Designing a minibinder against ribosomal protein uS7

The target is small ribosomal subunit protein uS7 from a Planctomycetota bacterium.

Target sequence: MPHNHDNQPKPESIDEADQAAVTVNEDGSITIAQSGEVAKAPPAQQWTGIDLKPDARFGSMLASKFINCLMYDGKKATAECVFYAAMDQIADKMKADPLPIFEQALENVKPLVEVRSKRIGGANYQVPVEVNRKRQQTLAIRWILEAVRTRKGRPTAEKLAQELVDCYNKTGSTIQKRENTHRMAEANKAFAHFA

Starting binder: SLKMKMIRAKQAAKLIGYAAKELEIIDDHQNFIEQYEEEKKNAKNPFEREDAQDQIKRHQYKKEAAIRLFRRIRRAYRLVMKKLLS

Predicted starting complex, target first:
């Protein structure tokens, strides 16, 4: 009988297919399914309750998301004014449609890898971790807004316009943060197998 | 036979090593969960919070898979030890 007598008689959630993932062969070798590689799909992403519609001016979902991240205290109209004023300034500065410039600016900032702290033998190490496309966009927006929010003395729309133009031209503090993150990941490449 | 006892003793040692590796993987995912919980706590908008929560769920899923594999390894170890003692 191929049944494993070590099985718990009750609801451990382990079935017969799971038991077959570890095979002890008569020649002494052991076959193991790789841990962390799961046959089941990842859990569905939880909905935040945000009803995201394309922005009114460009019809862009990306612009809409950016406006929501820019918003303070539910003041969406204020965030829209700031964003569209920044887009007007970009159009004036670049003499071109600001939407593709905005889209390319975000793409230029997206990190492909980040570093996370991991504990190894009681010490913390910075290990490189690949960044999925959704988190790449979230980080790009966050970094641009952090750069804008830390600047003093100018209207927010002006700071945002300049930061987006800088990102488009692959210059400025946000691009530097991306490059530093990638540089740190490369420097810690030897620790990648810990991730 | 003596040869079979030696083979099973080697198998038991390998299974202990594999179990130790899975326990490290479980701890690694738990450490990442804690880091993303802090990121979620400090999120400044719903999209940052959603992304942190997605990362938490991804690591929880991998942690649970590692726990299941650890249990399989432990079961295999018990079987090898049973054969070694017979």
């Amino acid at each position: 009988m191929p049944h494993n007598h070590d099985n718990q008689p009750k609801p451990e959630s382990i079935d017969e297919a799971d038991q077959a993932a570890v095979t002890v062969n008569e020649d002494g070798s052991i076959t193991i399914a790789q841990s962390g590689e799961v046959a089941k799909a990842p859990p569905a992403q939880q909905w935040t309750g945000i009803d995201l519609k394309p922005d009114a001016r460009f019809g862009s979902m990306l612009a809409s998301k950016f406006i929501n991240c820019l918003m303070y205290d539910g003041k969406k109209a204020t965030a829209e004014c700031v964003f569209y004023a920044a887009m007007d300034q970009i159009a004036d500065k670049m003499k071109a449609d600001p939407l593709p410039i905005f889209e390319q600016a975000l793409e230029n900032v997206k990190p492909l890898v980040e570093v996370r702290s991991k504990r190894i033998g009681g010490a913390n190490y910075q290990v490189p971790v690949e960044v999925n496309r959704k988190r790449q966009q979230t980080l790009a927006i966050r970094w641009i807004l952090e750069a804008v929010r830390t600047r003093k003395g100018r209207p927010t729309a002006e700071k945002l316009a300049q930061e987006l133009v800088d990102c488009y031209n692959k210059t400025g503090s946000t691009i530097q943060k991306r490059e530093n993150t990638h540089r740190m990941a490369e420097a810690n490449k030897a620790f990648a197998h810990f991730a | 036979s003596l040869k079979m006892k030696m083979i099973r003793a080697k198998q038991a040692a390998k299974l202990i090593g594999y179990a130790a590796k899975e326990l490290e993987i479980i701890d690694d995912h738990q450490n990442f969960i804690e880091q993303y919980e802090e990121e979620k706590k400090n999120a400044k908008n719903p999209f940052e919070r959603e992304d942190a929560q997605d990362q938490i769920k991804r690591h929880q899923y991998k942690k649970e898979a590692a726990i299941r594999l650890f249990r399989r390894i432990r079961r295999a170890y018990r079987l090898v030890m049973k054969k070694l003692l017979s």

All structures and binding changes here are computed predictions, not measurements.

1. Q: Is the binder predicted to improve with glutamine 35 to leucine, phenylalanine 47 to leucine and glutamate 48 to aspartate?

A: No, it is predicted to be far worse. In the starting design, Gln35 hydrogen-bonds to target Arg116 and Ser117, Phe47 nestles against target Ile50, Leu52, Lys65 and Cys69, and Glu48 meets target Arg142. The variant cannot be placed reliably. Lost hydrogen bonding and shorter reach may both contribute.

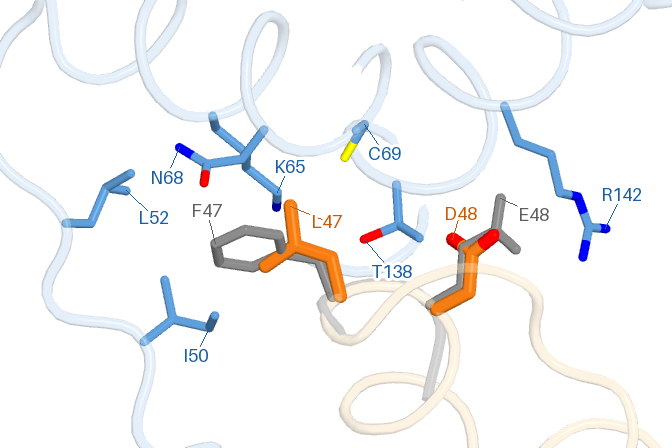
Phenylalanine 47 to leucine and glutamate 48 to aspartate, overlaid on the earlier pose near target Ile50, Cys69 and Arg142, with old side chains gray, new ones orange and target residues blue. Throughout, dashed lines are the polar contacts of just the one model drawn; a bond that most other predictions lack is treated as absent in the text.

2. Q: Does tyrosine 61 to phenylalanine gain or lose predicted affinity?

A: Neither, so the starting design remains the current lead. Tyr61, on the binder's second helix, hydrogen-bonds to the backbone of target Lys40 and touches Lys40, Ala41 and Pro42. Phenylalanine gives up that bond but rests against target Val38 and Ala41, which may compensate.

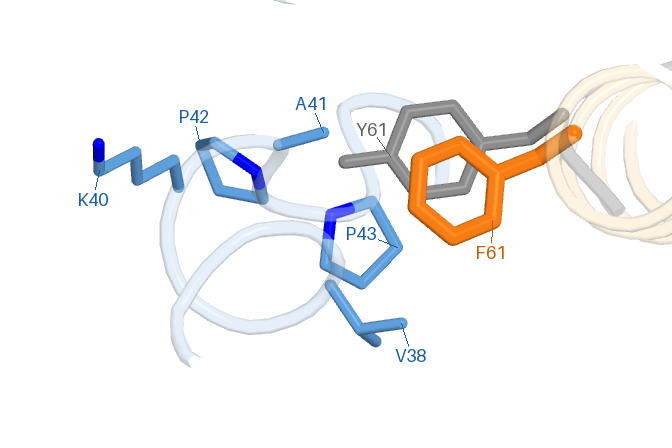
Tyrosine 61 to phenylalanine beside target Val38, Lys40, Ala41 and Pro42.

3. Q: Up, down, or flat: predicted binding after glutamate 50 to aspartate?

A: Up, and this variant becomes the current lead. The shorter acid keeps the salt bridge to target Lys134 while leaving Thr48. Binder Phe47 gains contact with target Trp47, and binder Arg58 with target Ala41, suggesting that the second helix settles more snugly.

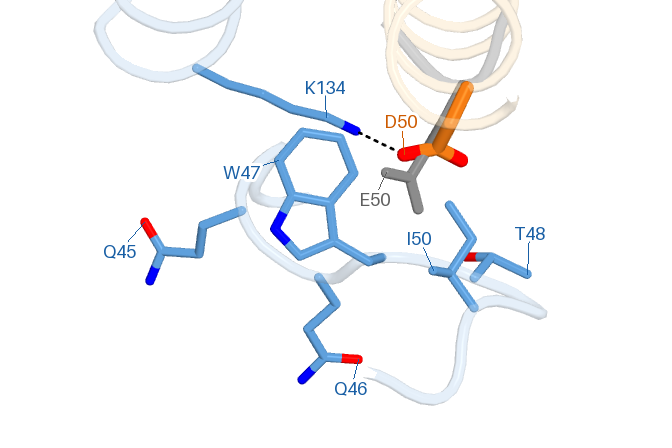
Glutamate 50 to aspartate near target Thr48 and Lys134.

4. Q: Do tyrosine 36 to tryptophan, aspartate 50 to glutamate and arginine 58 to tyrosine make a better predicted binder?

A: No, a far worse one, with no dependable bound structure. The swaps enlarge a ring beside target Arg116, reverse the previous round, and replace an arginine that hydrogen-bonds to the backbone of target Pro42. This round cannot separate their effects.

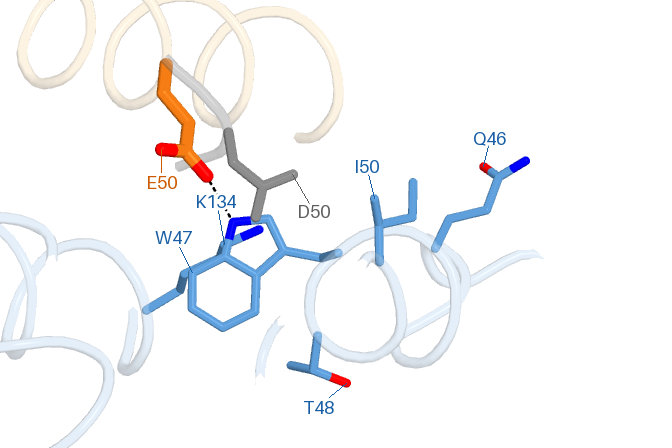
Aspartate 50 to glutamate near target Trp47, Thr48 and Lys134.

5. Q: Could you tell me whether tyrosine 36 to tryptophan alone gains or loses predicted affinity?

A: It loses predicted affinity. The larger ring, on the first helix, still touches target Arg116 and also reaches Arg135. However, binder Asp51 loses its salt bridge to that second arginine, and binder Gln55 its contact with it. Tryptophan may be crowding a useful polar network.

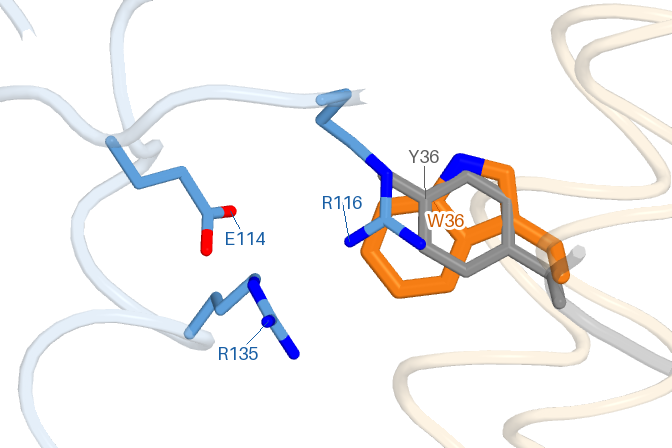
Tyrosine 36 to tryptophan beside target Arg116 and Arg135.

6. Q: Up, down, or flat: modelled binding after isoleucine 7 to glutamine and phenylalanine 32 to glutamate?

A: Down. Binder Gln7 adds a hydrogen bond to the backbone of target Asp27, and binder Glu32 trades a ring lying against target Arg116 for salt bridges to Arg116 and Lys118. These gains leave the decline unexplained, though binder Gln55, Arg58 and Tyr61 each lose a contact.

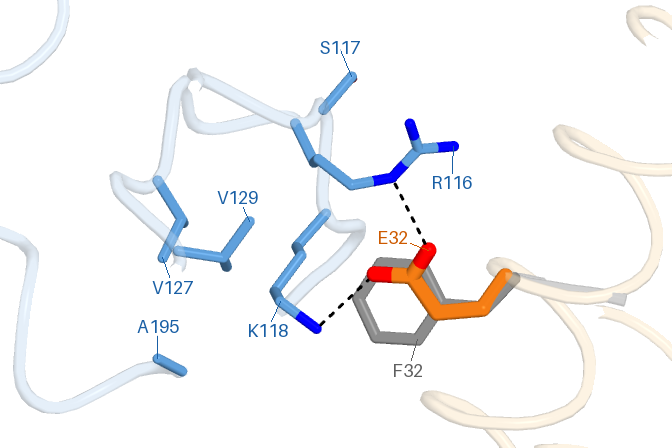
Phenylalanine 32 to glutamate near target Arg116, Lys118, Val127 and Val129.

7. Q: Is the aspartate 50 to asparagine variant predicted to be the better binder?

A: No, it is predicted to be far worse, and its position on the target is uncertain. Asparagine is about the same size but neutral, so the likely cost is the salt bridge to target Lys134.

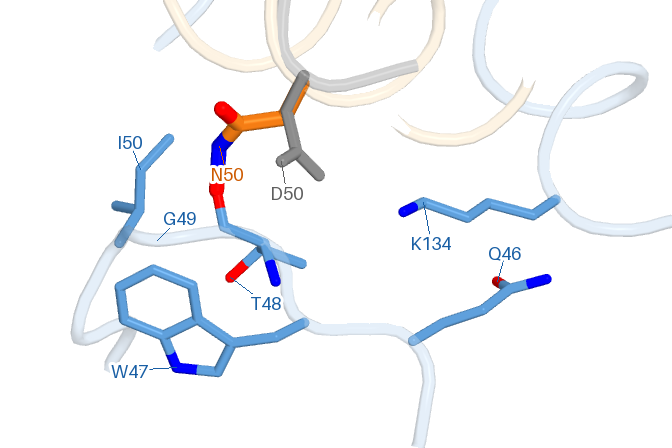
Aspartate 50 to asparagine near target Ile50 and Lys134.

8. Q: Does aspartate 50 to phenylalanine gain or lose computed affinity against the current lead?

A: It loses heavily, and no trustworthy complex emerges. A bulky, uncharged ring cannot form the salt bridge to target Lys134, again suggesting that this site needs an acid.

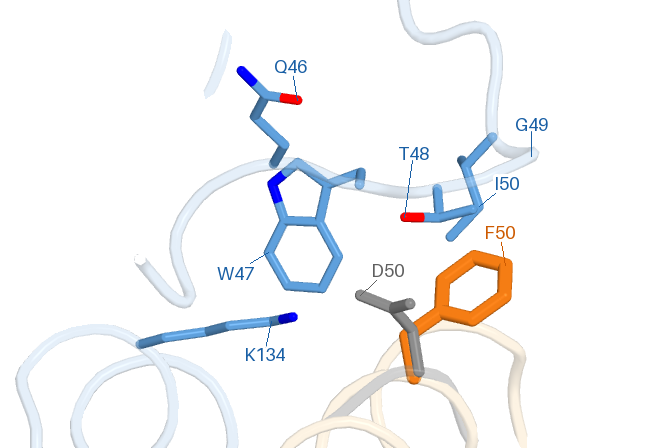
Aspartate 50 to phenylalanine, overlaid on the earlier pose near target Trp47 and Lys134.

9. Q: Up, down, or flat: predicted binding after aspartate 28 to threonine, phenylalanine 47 to tyrosine and glutamine 60 to glutamate?

A: Up, and all three swaps carry forward. Binder Tyr47 keeps a ring against target Lys65 and Cys69 and adds a hydrogen bond to Asn68. Binder Thr28 touches target Lys118 and Phe194, while binder Asp27 takes over the salt bridge to that lysine. Binder Glu60 makes no lasting contact. The credit belongs to the combination.

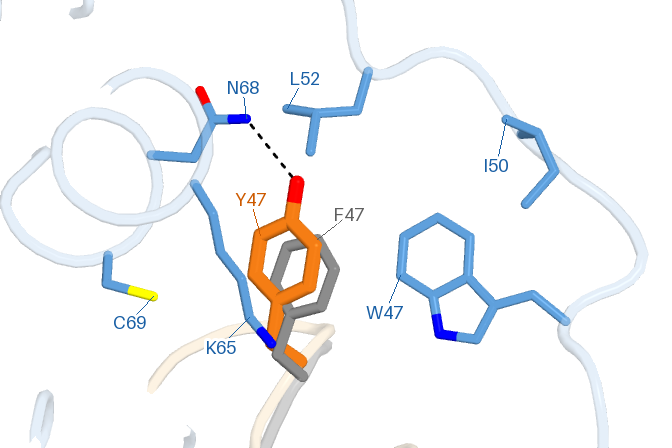
Phenylalanine 47 to tyrosine among target Trp47, Lys65, Asn68 and Cys69.

10. Q: Is binding expected to improve with glutamate 24 to methionine, isoleucine 25 to methionine and aspartate 51 to tryptophan?

A: No, it is predicted to be far worse, with no convincing docked arrangement. In the current lead, Glu24 touches target Phe194, Ile25 only grazes the target, and Asp51 forms a salt bridge with target Arg135. Replacing that small acid with a large ring is a plausible cause, though not tested alone.

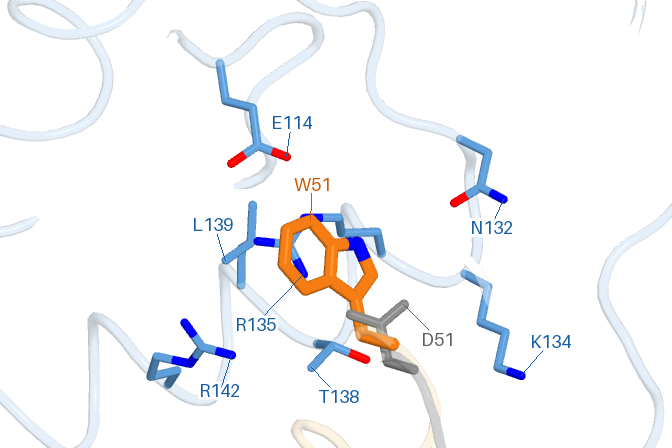
Aspartate 51 to tryptophan, overlaid on the earlier pose near target Arg135 and Thr138.

11. Q: Could you say whether asparagine 31 to glutamine with tyrosine 36 to phenylalanine gains or loses predicted affinity?

A: It gains predicted affinity, and both swaps join the current lead. Binder Asn31 hardly reaches the target, whereas the longer glutamine lies against target Lys118 and Arg119 and hydrogen-bonds to the latter's backbone. Binder Phe36 gives up a hydrogen bond to target Glu114 but stays against Arg116 and Arg135. Either swap, or both, could be responsible.

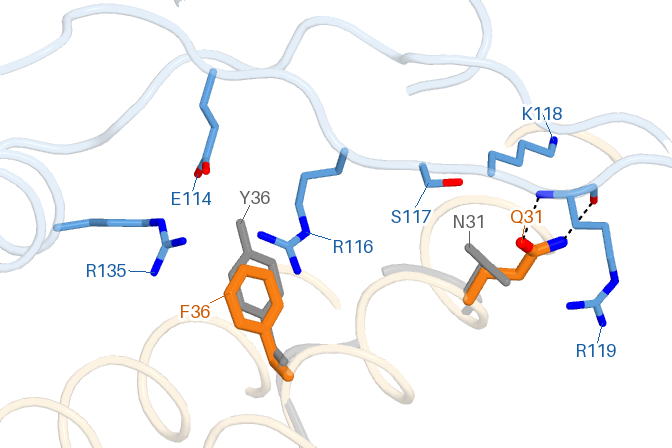
Tyrosine 36 to phenylalanine and asparagine 31 to glutamine near target Arg116, Lys118, Arg119 and Arg135.

12. Q: Up, down, or flat: computed binding after methionine 4 to tyrosine, phenylalanine 36 to leucine and aspartate 54 to asparagine?

A: Far down. The binder shifts, and none of the new side chains holds a target contact. Binder Met4 is peripheral, so losing the ring against target Arg116 and Arg135, or the acid beside target Lys134, seems the likelier cause.

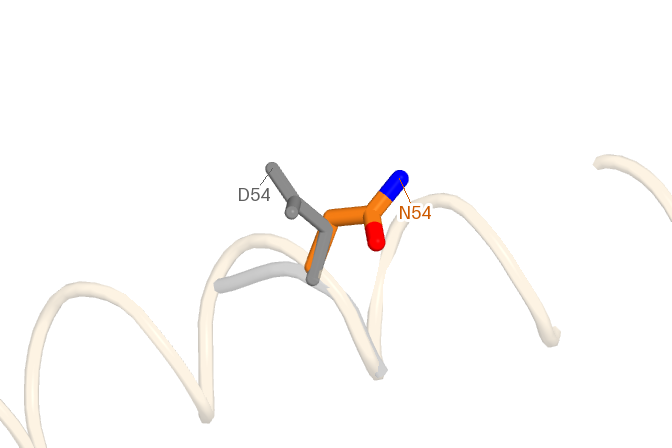
Aspartate 54 to asparagine, with the old binder overlaid on the new pose and no target residue near enough to draw.

13. Q: Is the variant with tyrosine 18 to histidine, phenylalanine 36 to tyrosine and arginine 58 to glutamate predicted to bind better?

A: No, predicted worse. Binder His18 keeps target Ile32 but loses Ile30, binder Tyr36 keeps target Arg116 but loses Arg135, and binder Glu58 lets go of target Pro42 and Asn132. Thinner packing at these sites may outweigh a new salt bridge from binder Asp54 to target Lys134.

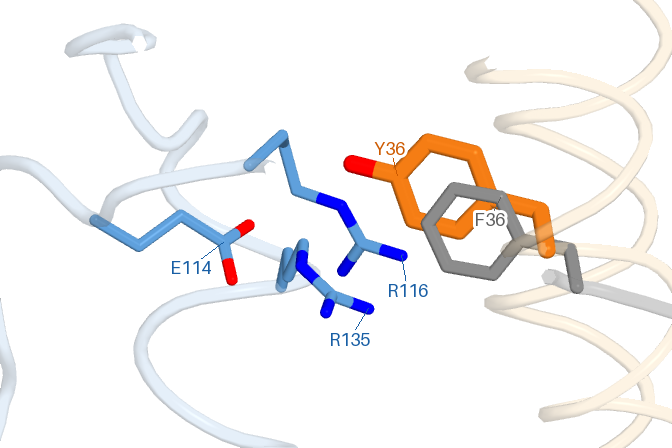
Phenylalanine 36 to tyrosine beside target Glu114, Arg116 and Arg135.

14. Q: Is predicted affinity gained or lost with tyrosine 47 to arginine, aspartate 54 to glutamine and arginine 68 to methionine?

A: Much of it is lost, and no reliable binding mode appears. Arginine at binder position 47 would put positive charge near target Lys65 in place of a well-packed ring, a probable penalty. The other swaps, which may contribute, remove an acid beside target Lys134 and an arginine that just brushes target Val38.

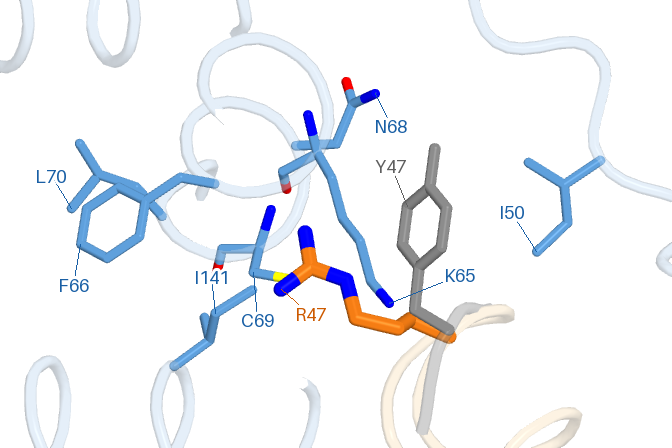
Tyrosine 47 to arginine, overlaid on the earlier pose near target Lys65, Asn68 and Cys69.

15. Q: Up, down, or flat: predicted binding after phenylalanine 36 to alanine and glutamate 48 to aspartate?

A: Sharply down. Binder Asp48 keeps the salt bridge to target Arg142, but binder Ala36 no longer reaches target Arg116 or Arg135. The binder moves, and its Asp27 loses the salt bridge to target Lys118. The missing ring is the stronger suspect, although neither swap is isolated.

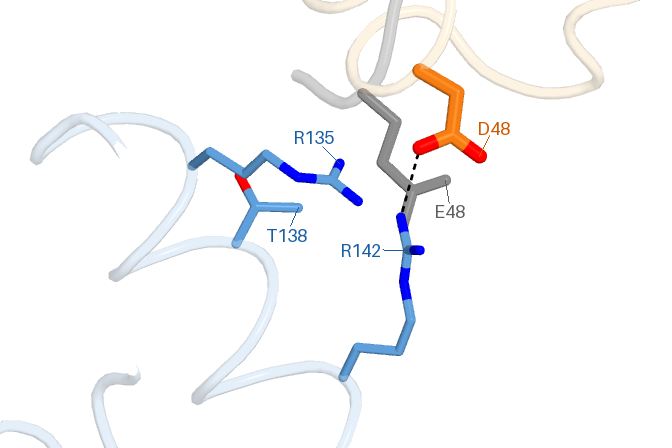
Glutamate 48 to aspartate near target Arg135, Thr138 and Arg142.

The best design overall comes from round 11 and is predicted to bind far better than the start. Its new residues are Thr28, Gln31, Phe36, Tyr47, Asp50 and Glu60.

Final binder: SLKMKMIRAKQAAKLIGYAAKELEIIDTHQQFIEQFEEEKKNAKNPYERDDAQDQIKRHEYKKEAAIRLFRRIRRAYRLVMKKLLS

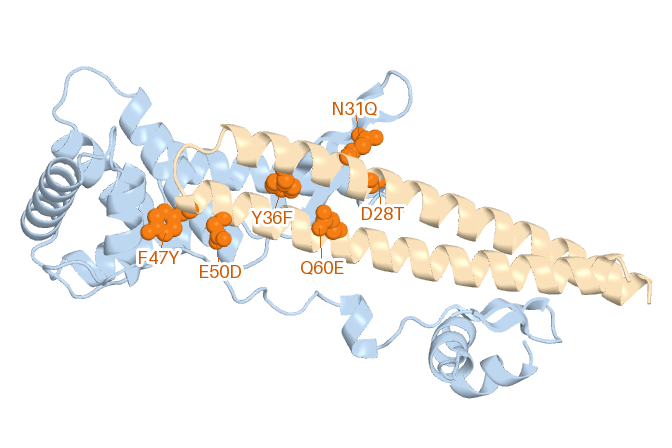
The final complex, with the target pale blue, the binder pale orange and side chains that differ from the start as orange spheres.

The predictions favor a binder that meets this target's basic residues with acids. The clearest case is binder position 50, opposite target Lys134, where aspartate beats glutamate and both neutral replacements fare far worse. Binder Asp27, Glu39, Glu48 and Asp51 likewise pair with target Lys118, Arg116, Arg142 and Arg135, respectively.

They also favor aromatic rings, though mostly on evidence from combined swaps: binder Phe32 and Phe36 against target arginines, and binder Tyr47 beside target Asn68. Binder Thr28 and Gln31 supply hydrogen bonds around target Lys118, while binder Leu15 and Tyr18 cover the target's hydrophobic Ile30.

The changes to avoid are neutralizing binder Asp50, enlarging position 36 to tryptophan and, less certainly, adding bulk at 51 or removing the rings at 32, 36 and 47.